# Mutating a minibinder against a TipAS antibiotic-recognition domain

The target was a TipAS antibiotic-recognition domain-containing protein from Verrucomicrobiae, possibly one domain of a longer chain. Its site spanned the N-terminal loop and several helices, mixing hydrophobic and charged side chains.

Target sequence: MALFTNYDEWRSSITGVCRLELTRSYCEERRKALADESDPATGDFVRAYGPAYRDTVVSWFRQAGEEAVK

Starting binder, with 94 residues and three helices: SELERIMREYEREFQREFRRLKRLSRSTGDNKDRIIALWGYVFNSYKEIKREIRESGVSREEEERLIREFRRFVEEAKREIQRLIEEAERRARQ

The predicted pose of the binder on its target:
Amino acid sequence: MALFTNYDEWRSSITGVCRLELTRSYCEERRKALADESDPATGDFVRAYGPAYRDTVVSWFRQAGEEAVK
Amino acid sequence: SELERIMREYEREFQREFRRLKRLSRSTGDNKDRIIALWGYVFNSYKEIKREIRESGVSREEEERLIREFRRFVEEAKREIQRLIEEAERRARQ
Repeated sequence: MALFTNYDEWRSSITGVCRLELTRSYCEERRKALADESDPATGDFVRAYGPAYRDTVVSWFRQAGEEAVK
Repeated sequence: SELERIMREYEREFQREFRRLKRLSRSTGDNKDRIIALWGYVFNSYKEIKREIRESGVSREEEERLIREFRRFVEEAKREIQRLIEEAERRARQ
């Protein structure tokens, strides 16, 4: 399955197409949730896209949170 | 054609996951991450199909027709993704 292969395309899609703001608190919330194996939504994500992609997205939220102005 | 079959396969996979996400949005926690990943599938499928069409050796006229056809799917998929995100945001506020 074709998934995002780089941070910039992922980030621009979130703020552009998905119209979501990547605030520090949102990125931290999503990073923690996706890293949490007991979160049912994380289980669904891993089943759909695999654990390697989950880890990649966790790292992308970490990066976006570090870059966030607010 | 083989290209059209490939395009239909991308479209079918999108619709399968999209329908699943619509059903799950009522009973599962925050699934926005999965919706974003589904857009990633569409985004990269578009990049791949353009490359495949270019490499296939079809005429410029046929290339333009195939790209136009798949772009219509991409634009509709974008609207559907935005709708799912908006629905997820509304549920989070309640």

All structures and binding outcomes here were in silico predictions, not measurements. Each step mutated the running best, initially the starting binder, and was compared with it.

## 1. E48D and Q82H

On the binder, Glu48 in helix 2 had no stable target contact, and Gln82 in helix 3 hydrogen-bonded to the backbone of target Val17. The pair was predicted to diminish binding. Asp48 made no lasting contact either, while His82 packed and hydrogen-bonded against target Arg19, perhaps a poor exchange for the backbone bond.

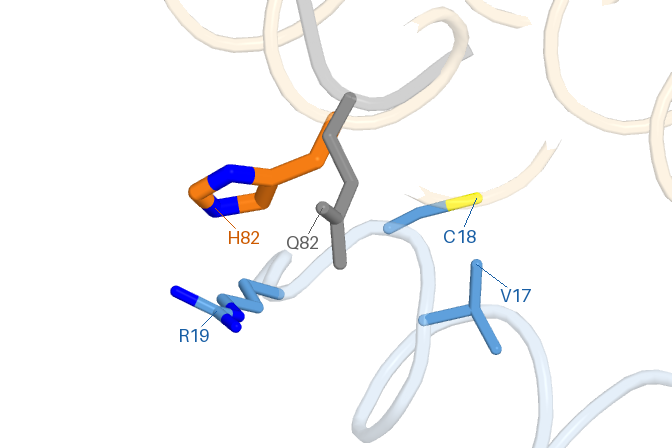
Q82H beside target Val17, Cys18 and Arg19, with the old side chain gray, the new one orange and target residues blue. The close-ups each come from a single predicted structure, whose polar contacts are dashed; the text follows the consensus of the predictions, so the two can differ.

## 2. G40A and K47R

In binder helix 2, Gly40 grazed target Ala2 and Phe4, and Lys47 formed a salt bridge with target Glu9. Predicted binding was weaker. Arg47 kept the bridge and Ala40 packed against target Leu3 and Phe4, but binder Phe43 lost target Phe4. Even a methyl group may have crowded this spot.

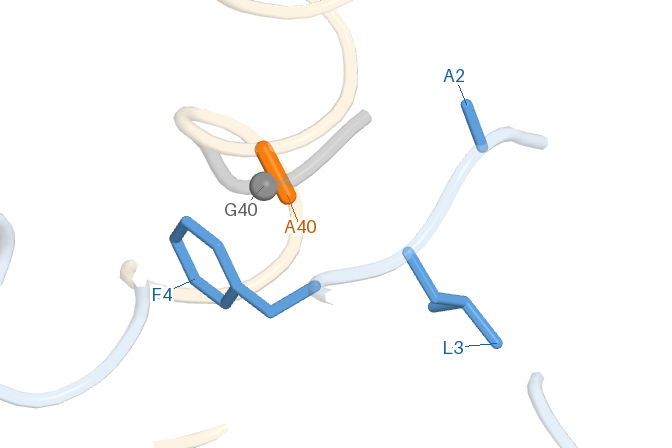
G40A with target Ala2, Leu3 and Phe4.

## 3. G40Y and I85L

Binder Gly40 lay beside the target's N-terminal loop, and Ile85 in helix 3 rested on target Cys18 and Leu20. The result was a large predicted loss. Tyr40 reached target Ala2, Leu3 and Phe4 and hydrogen-bonded to target Glu9, but the pose shifted and Leu85 had no stable contact. The ring's bulk, the lost hydrophobic packing or both could have been responsible.

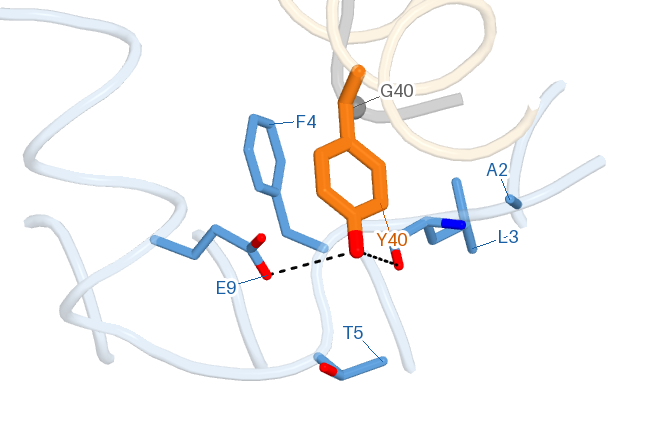
G40Y with target Ala2, Leu3, Phe4, Thr5 and Glu9.

## 4. E17R, L24Y and L38H

Binder Glu17 in helix 1 hydrogen-bonded to target Tyr49, while Leu24 and Leu38 only brushed target Asp44 and Tyr49, respectively. This variant was a poorer predicted binder. Arg17 lay against target Met1, Tyr24 found no partner and His38 stayed marginal. Losing the carboxylate that accepted the tyrosine's hydrogen bond may have contributed.

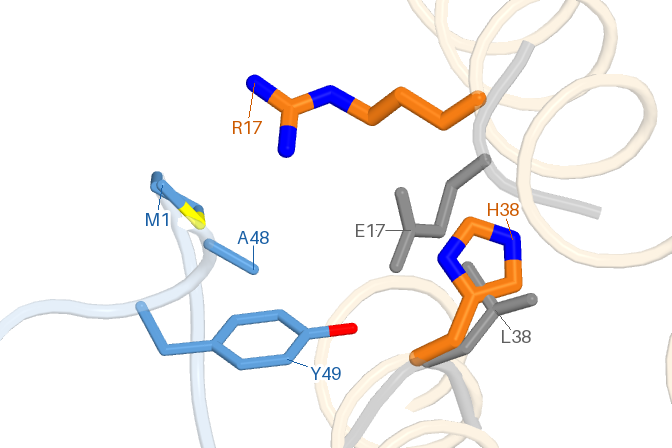
E17R and L38H with target Met1, Ala48 and Tyr49.

## 5. D30Q and A88T

Asp30, in a binder loop, formed a salt bridge with target Arg30 but also sat near the negatively charged target Glu29. Binder Ala88 in helix 3 had no stable target contact. The mutations were predicted to boost binding, and this design became the running best.

Gln30 packed against target Ala41, and Thr88 stayed off the interface. The pose shifted: binder Phe14 and Gln15 engaged the target around Val17, while binder Glu17 and Lys32 lost contacts. Relief of charge repulsion plausibly helped, though neither mutation was tested alone.

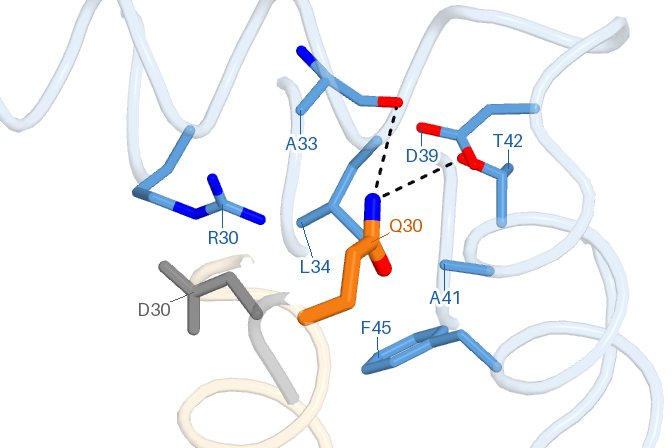
D30Q with target Arg30, Ala33, Leu34, Asp39, Ala41, Thr42 and Phe45.

## 6. F18W, W39F and G40F

Binder Phe18 lay against target Cys18 and Leu20, Trp39 against target Phe4 and Val17, and Gly40 close to target Ala2 and Phe4. Predicted binding was much weaker. Trp18 added a hydrogen bond to the backbone of target Cys18, Phe39 kept only target Val17, and Phe40 touched target Phe4, Ser13, Val17 and Cys18. Again a ring at position 40 made contacts without a net benefit, suggesting that space there was tight.

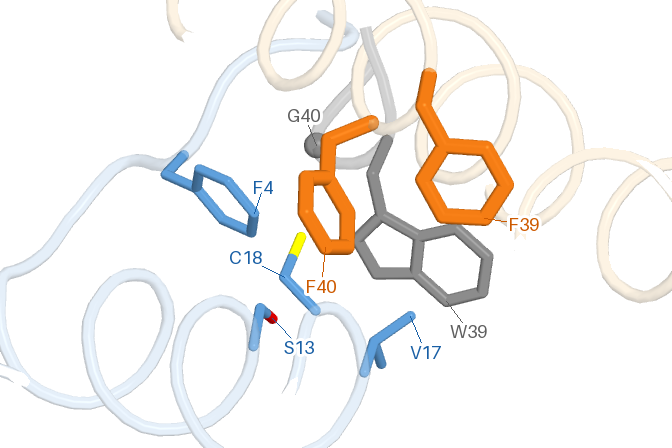
G40F and W39F with target Phe4, Ser13, Val17 and Cys18.

## 7. R34Q, W39L and K78A

In binder helix 2, Arg34 packed against target Phe45 and Tyr49, with a backbone hydrogen bond to the latter, and Trp39 covered target Phe4 and Val17. Lys78 in helix 3 had no stable contact in this pose. The trio brought a predicted gain and was carried forward as the running best.

Gln34 preserved the arginine's contacts, Leu39 added target Ser13 to the tryptophan's, and Ala78 just grazed target Val17. The pose moved again, releasing binder Phe14 and Gln15 but letting binder Glu17 and Lys32 hydrogen-bond to target Tyr49 and Tyr26, respectively. The smaller leucine may have seated helix 2 better, although its share could not be separated.

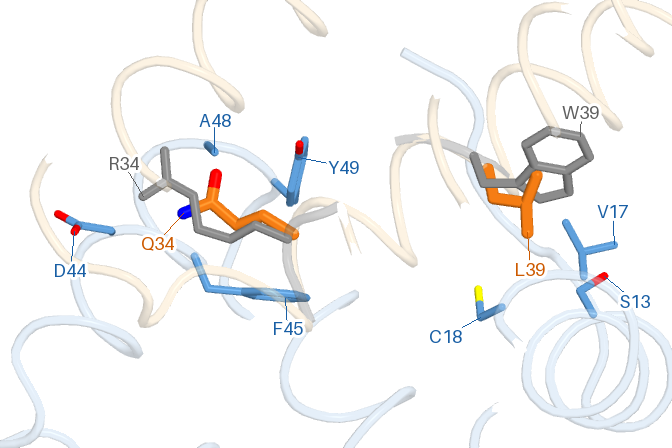
R34Q and W39L with target Ser13, Val17, Cys18, Asp44, Phe45, Ala48 and Tyr49.

## 8. Q30A, L39W and N44V

Binder Gln30 now only skimmed target Ala41, Leu39 sat on target Phe4, Ser13 and Val17, and Asn44 touched target Ala2. The variant scored below the running best in predicted binding. Ala30 lost contact and Val44 kept it. Trp39 hydrogen-bonded to target Ser13 but missed target Phe4, and binder Phe43 lost target Val17, consistent with leucine fitting this patch more easily.

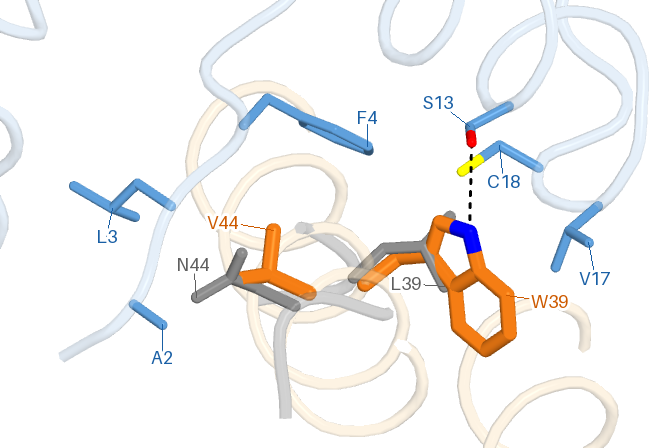
L39W and N44V with target Ala2, Leu3, Phe4, Ser13, Val17 and Cys18.

## 9. K32Y, Q34R and A78M

Binder Lys32 packed and hydrogen-bonded against target Tyr26, Gln34 lay on target Phe45 and Tyr49, and Ala78 was at the edge of target Val17. Predicted binding was essentially unchanged, and the running best stayed. Tyr32 moved to target Leu20, Arg34 added target Asp44, and Met78 had no stable contact. Binder Phe14 and Gln15 re-engaged as Glu17 let go, so gains and losses may have balanced.

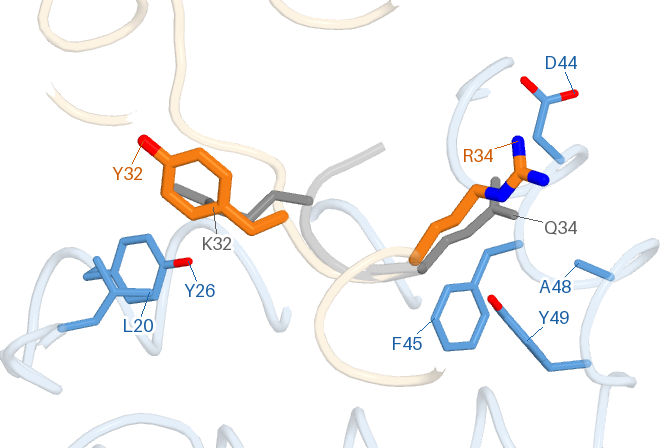
Q34R and K32Y with target Leu20, Tyr26, Asp44, Phe45, Ala48 and Tyr49.

## 10. E13R and E17P

Both glutamates in binder helix 1 touched target Met1, and Glu17 also hydrogen-bonded to target Tyr49. Replacing them was predicted to diminish binding sharply. Neither Arg13 nor Pro17 held on to the target. Proline lacks the backbone NH that a helix needs, so it may also have distorted helix 1.

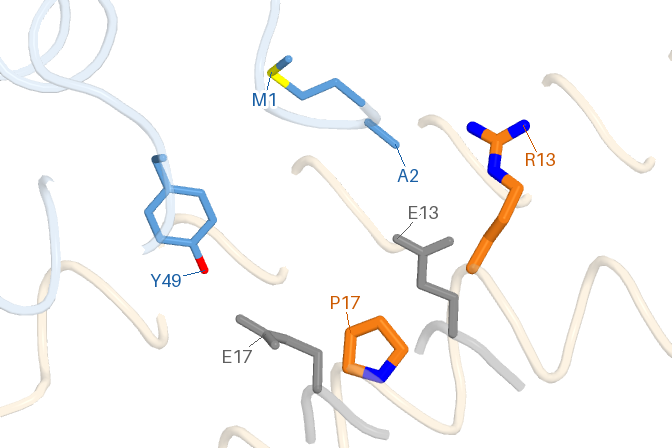
E17P and E13R with target Met1, Ala2 and Tyr49.

## 11. D33F, K47N and A78V

Binder Asp33 formed a salt bridge with target Arg30 and packed against target Leu34 and Phase45's ring. Lys47 paired with target Glu9, and Ala78 brushed target Val17. The variant was a far poorer predicted binder. No reliable pose emerged, leaving its contacts unknown, but removing the salt bridges at both ends of helix 2 was a plausible cause.

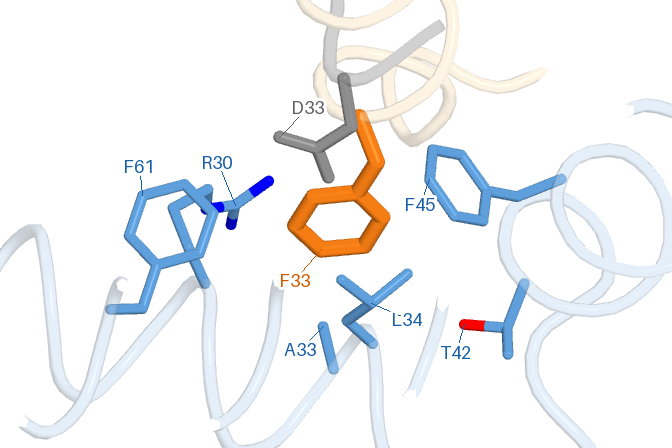
D33F with target Arg30, Ala33, Leu34, Thr42, Phe45 and Phe61.

## 12. Y41K and F43Y

In binder helix 2, Tyr41 rested on target Met1, and Phe43 on target Phe4 and Val17. A large predicted loss followed. The binder adopted a different pose, with Lys41 against target Phe4 and salt-bridged to target Glu9, and Tyr43 without a stable contact. The added hydroxyl may have suited the hydrophobic patch poorly.

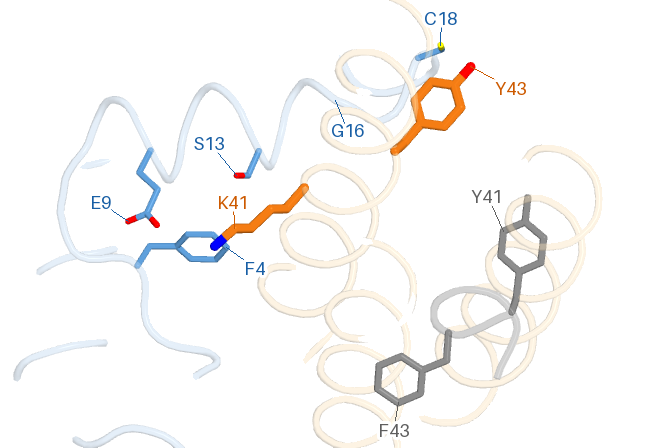
Y41K and F43Y, with the old binder laid onto the new pose, beside target Phe4, Glu9, Ser13, Gly16 and Cys18.

## 13. Y10W and Q30A

Binder Tyr10 in helix 1 had no lasting target contact, and Gln30 lightly touched target Ala41. The pair scored far below the running best in predicted binding. Trp10 remained off the interface, Ala30 grazed target Arg30 and Ala41, and binder Lys32 lost target Tyr26. These modest changes did not explain so large a drop.

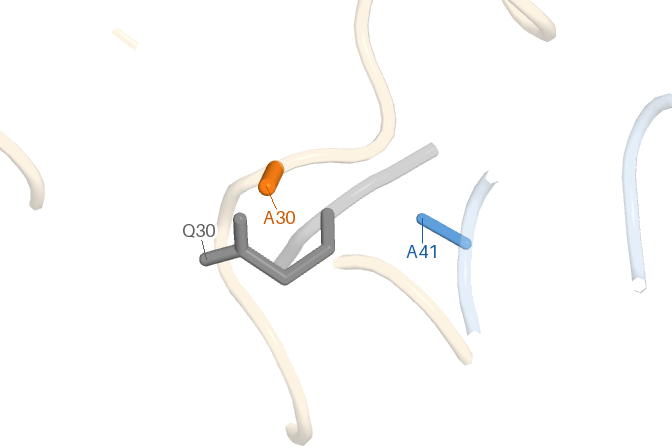
Q30A with target Ala41.

## 14. R20N, A37S and I85K

Binder Arg20 skimmed target Ala48 and Tyr49, Ala37 nestled against target Leu3 and Tyr49, and Ile85 covered target Cys18 and Leu20. Predicted binding became far weaker, and the complex could not be modelled with confidence. Placing a hydroxyl and a charge at two hydrophobic contacts probably carried a cost, since polar groups are hard to bury without partners.

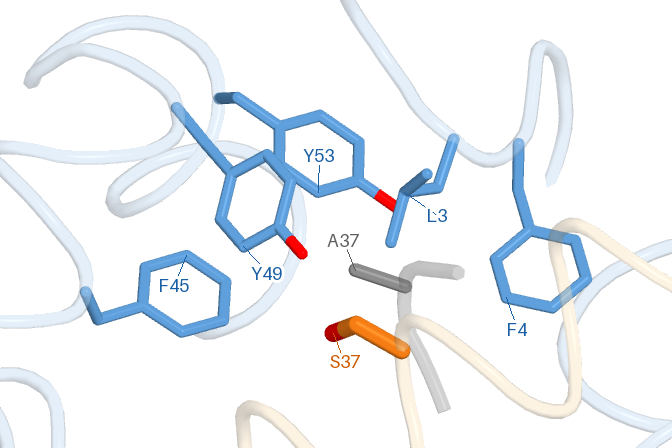
A37S with target Leu3, Phe4, Phe45, Tyr49 and Tyr53.

## 15. Y10W and N44V

Binder Tyr10 was off the interface, and Asn44 lay against target Ala2. These mutations gave a predicted loss. Trp10 found no partner, Val44 still touched target Ala2, and binder Tyr41 gained packing and a backbone hydrogen bond there. The contacts offered no explanation, though valine's low helix propensity could have mattered.

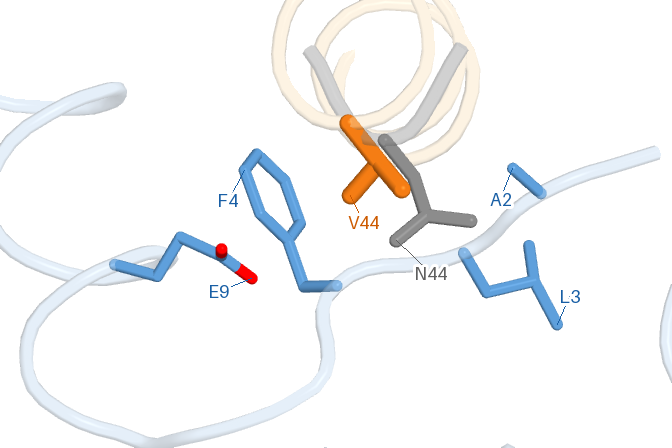
N44V with target Ala2, Leu3, Phe4 and Glu9.

## 16. Q30A and F43Y

Binder Gln30 bordered target Ala41, while Phe43 packed against target Phe4 and Val17. The combination was predicted to diminish binding greatly. Ala30 lost contact and Tyr43 only brushed target Phe4, Glu9, Ser13 and Val17, although binder Arg20 and Gln34 gained polar contacts with target Asp44. As in step 12, tyrosine did not reproduce the phenylalanine's packing, a likely part of the cost.

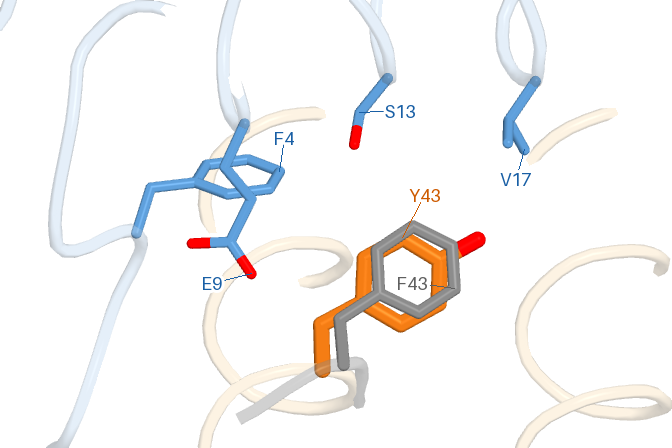
F43Y with target Phe4, Glu9, Ser13 and Val17.

## 17. E17I, L24N and F43T

Binder Glu17 contacted target Met1 and Tyr49, Leu24 grazed target Asp44, and Phe43 bridged target Phe4 and Val17. The outcome was a much poorer predicted binder. In a different pose, Ile17 and Asn24 had no stable contacts and Thr43 touched only target Val17. Threonine was probably too small and polar to replace the ring, and isoleucine could not hydrogen-bond to the tyrosine.

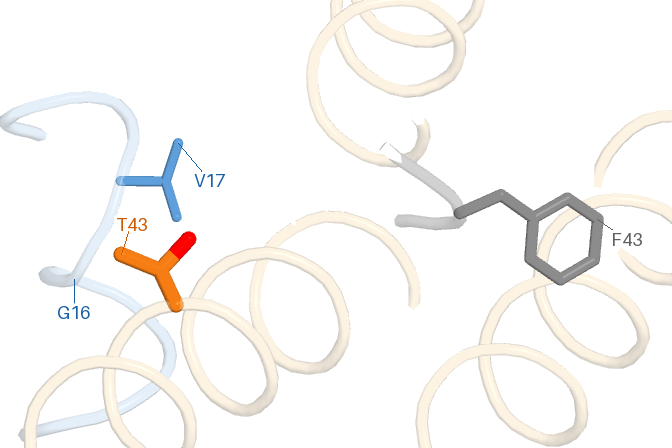
F43T, with the old binder laid onto the new pose, beside target Gly16 and Val17.

## 18. Q30A, K32L and Y41K

Binder Gln30 skimmed target Ala41, Lys32 hydrogen-bonded to target Tyr26, and Tyr41 lay on target Met1. Predicted binding was weaker. Ala30 had no stable contact, Leu32 moved to target Leu20, and Lys41 to target Leu3 and Tyr49. Binder Glu17 let go as Phe14 and Gln15 engaged. A similar exchange had been neutral in step 9, so Ala30 or Lys41 may have made the difference.

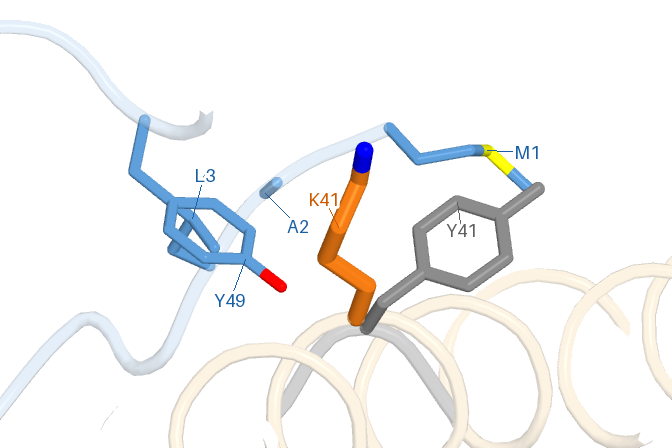
Y41K with target Met1, Ala2, Leu3 and Tyr49.

## The best design and what the target favored

The design from step 7, carrying D30Q, R34Q, W39L, K78A and A88T, was the best overall. It was a far better predicted binder than the start, with a confidently modelled interface.

Final sequence: SELERIMREYEREFQREFRRLKRLSRSTGQNKDQIIALLGYVFNSYKEIKREIRESGVSREEEERLIREFRRFVEEAAREIQRLIEETERRARQ

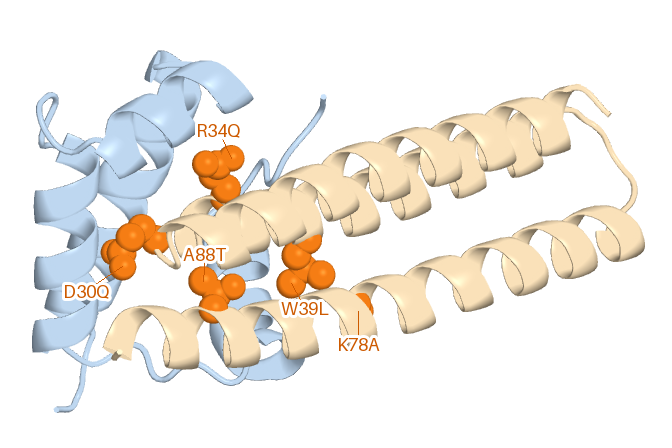
The final complex, with the target pale blue, the binder pale orange and side chains that differ from the start as orange spheres.

Because mutations always came in groups, preferences at single positions remained inferences. The predictions favored a hydrophobic face on binder helix 2: Ile36 on target Ile14, a small Ala37 against target Leu3 and Tyr49, and Leu39 and Phe43 on target Phe4 and Val17. Binder Ile85 extended this packing to target Cys18 and Leu20.

Around that core, they favored an acid at binder position 33 for target Arg30, lysine at 47 for target Glu9, glutamate at 17 for target Tyr49, and a neutral glutamine at 30. Binder positions 32 and 34 appeared more tolerant.

The changes to avoid, on these predictions, were any enlargement of binder Gly40, tyrosine or threonine at 43, polar replacements at 37 and 85, proline at 17, alanine at 30, and removal of both salt bridges of helix 2.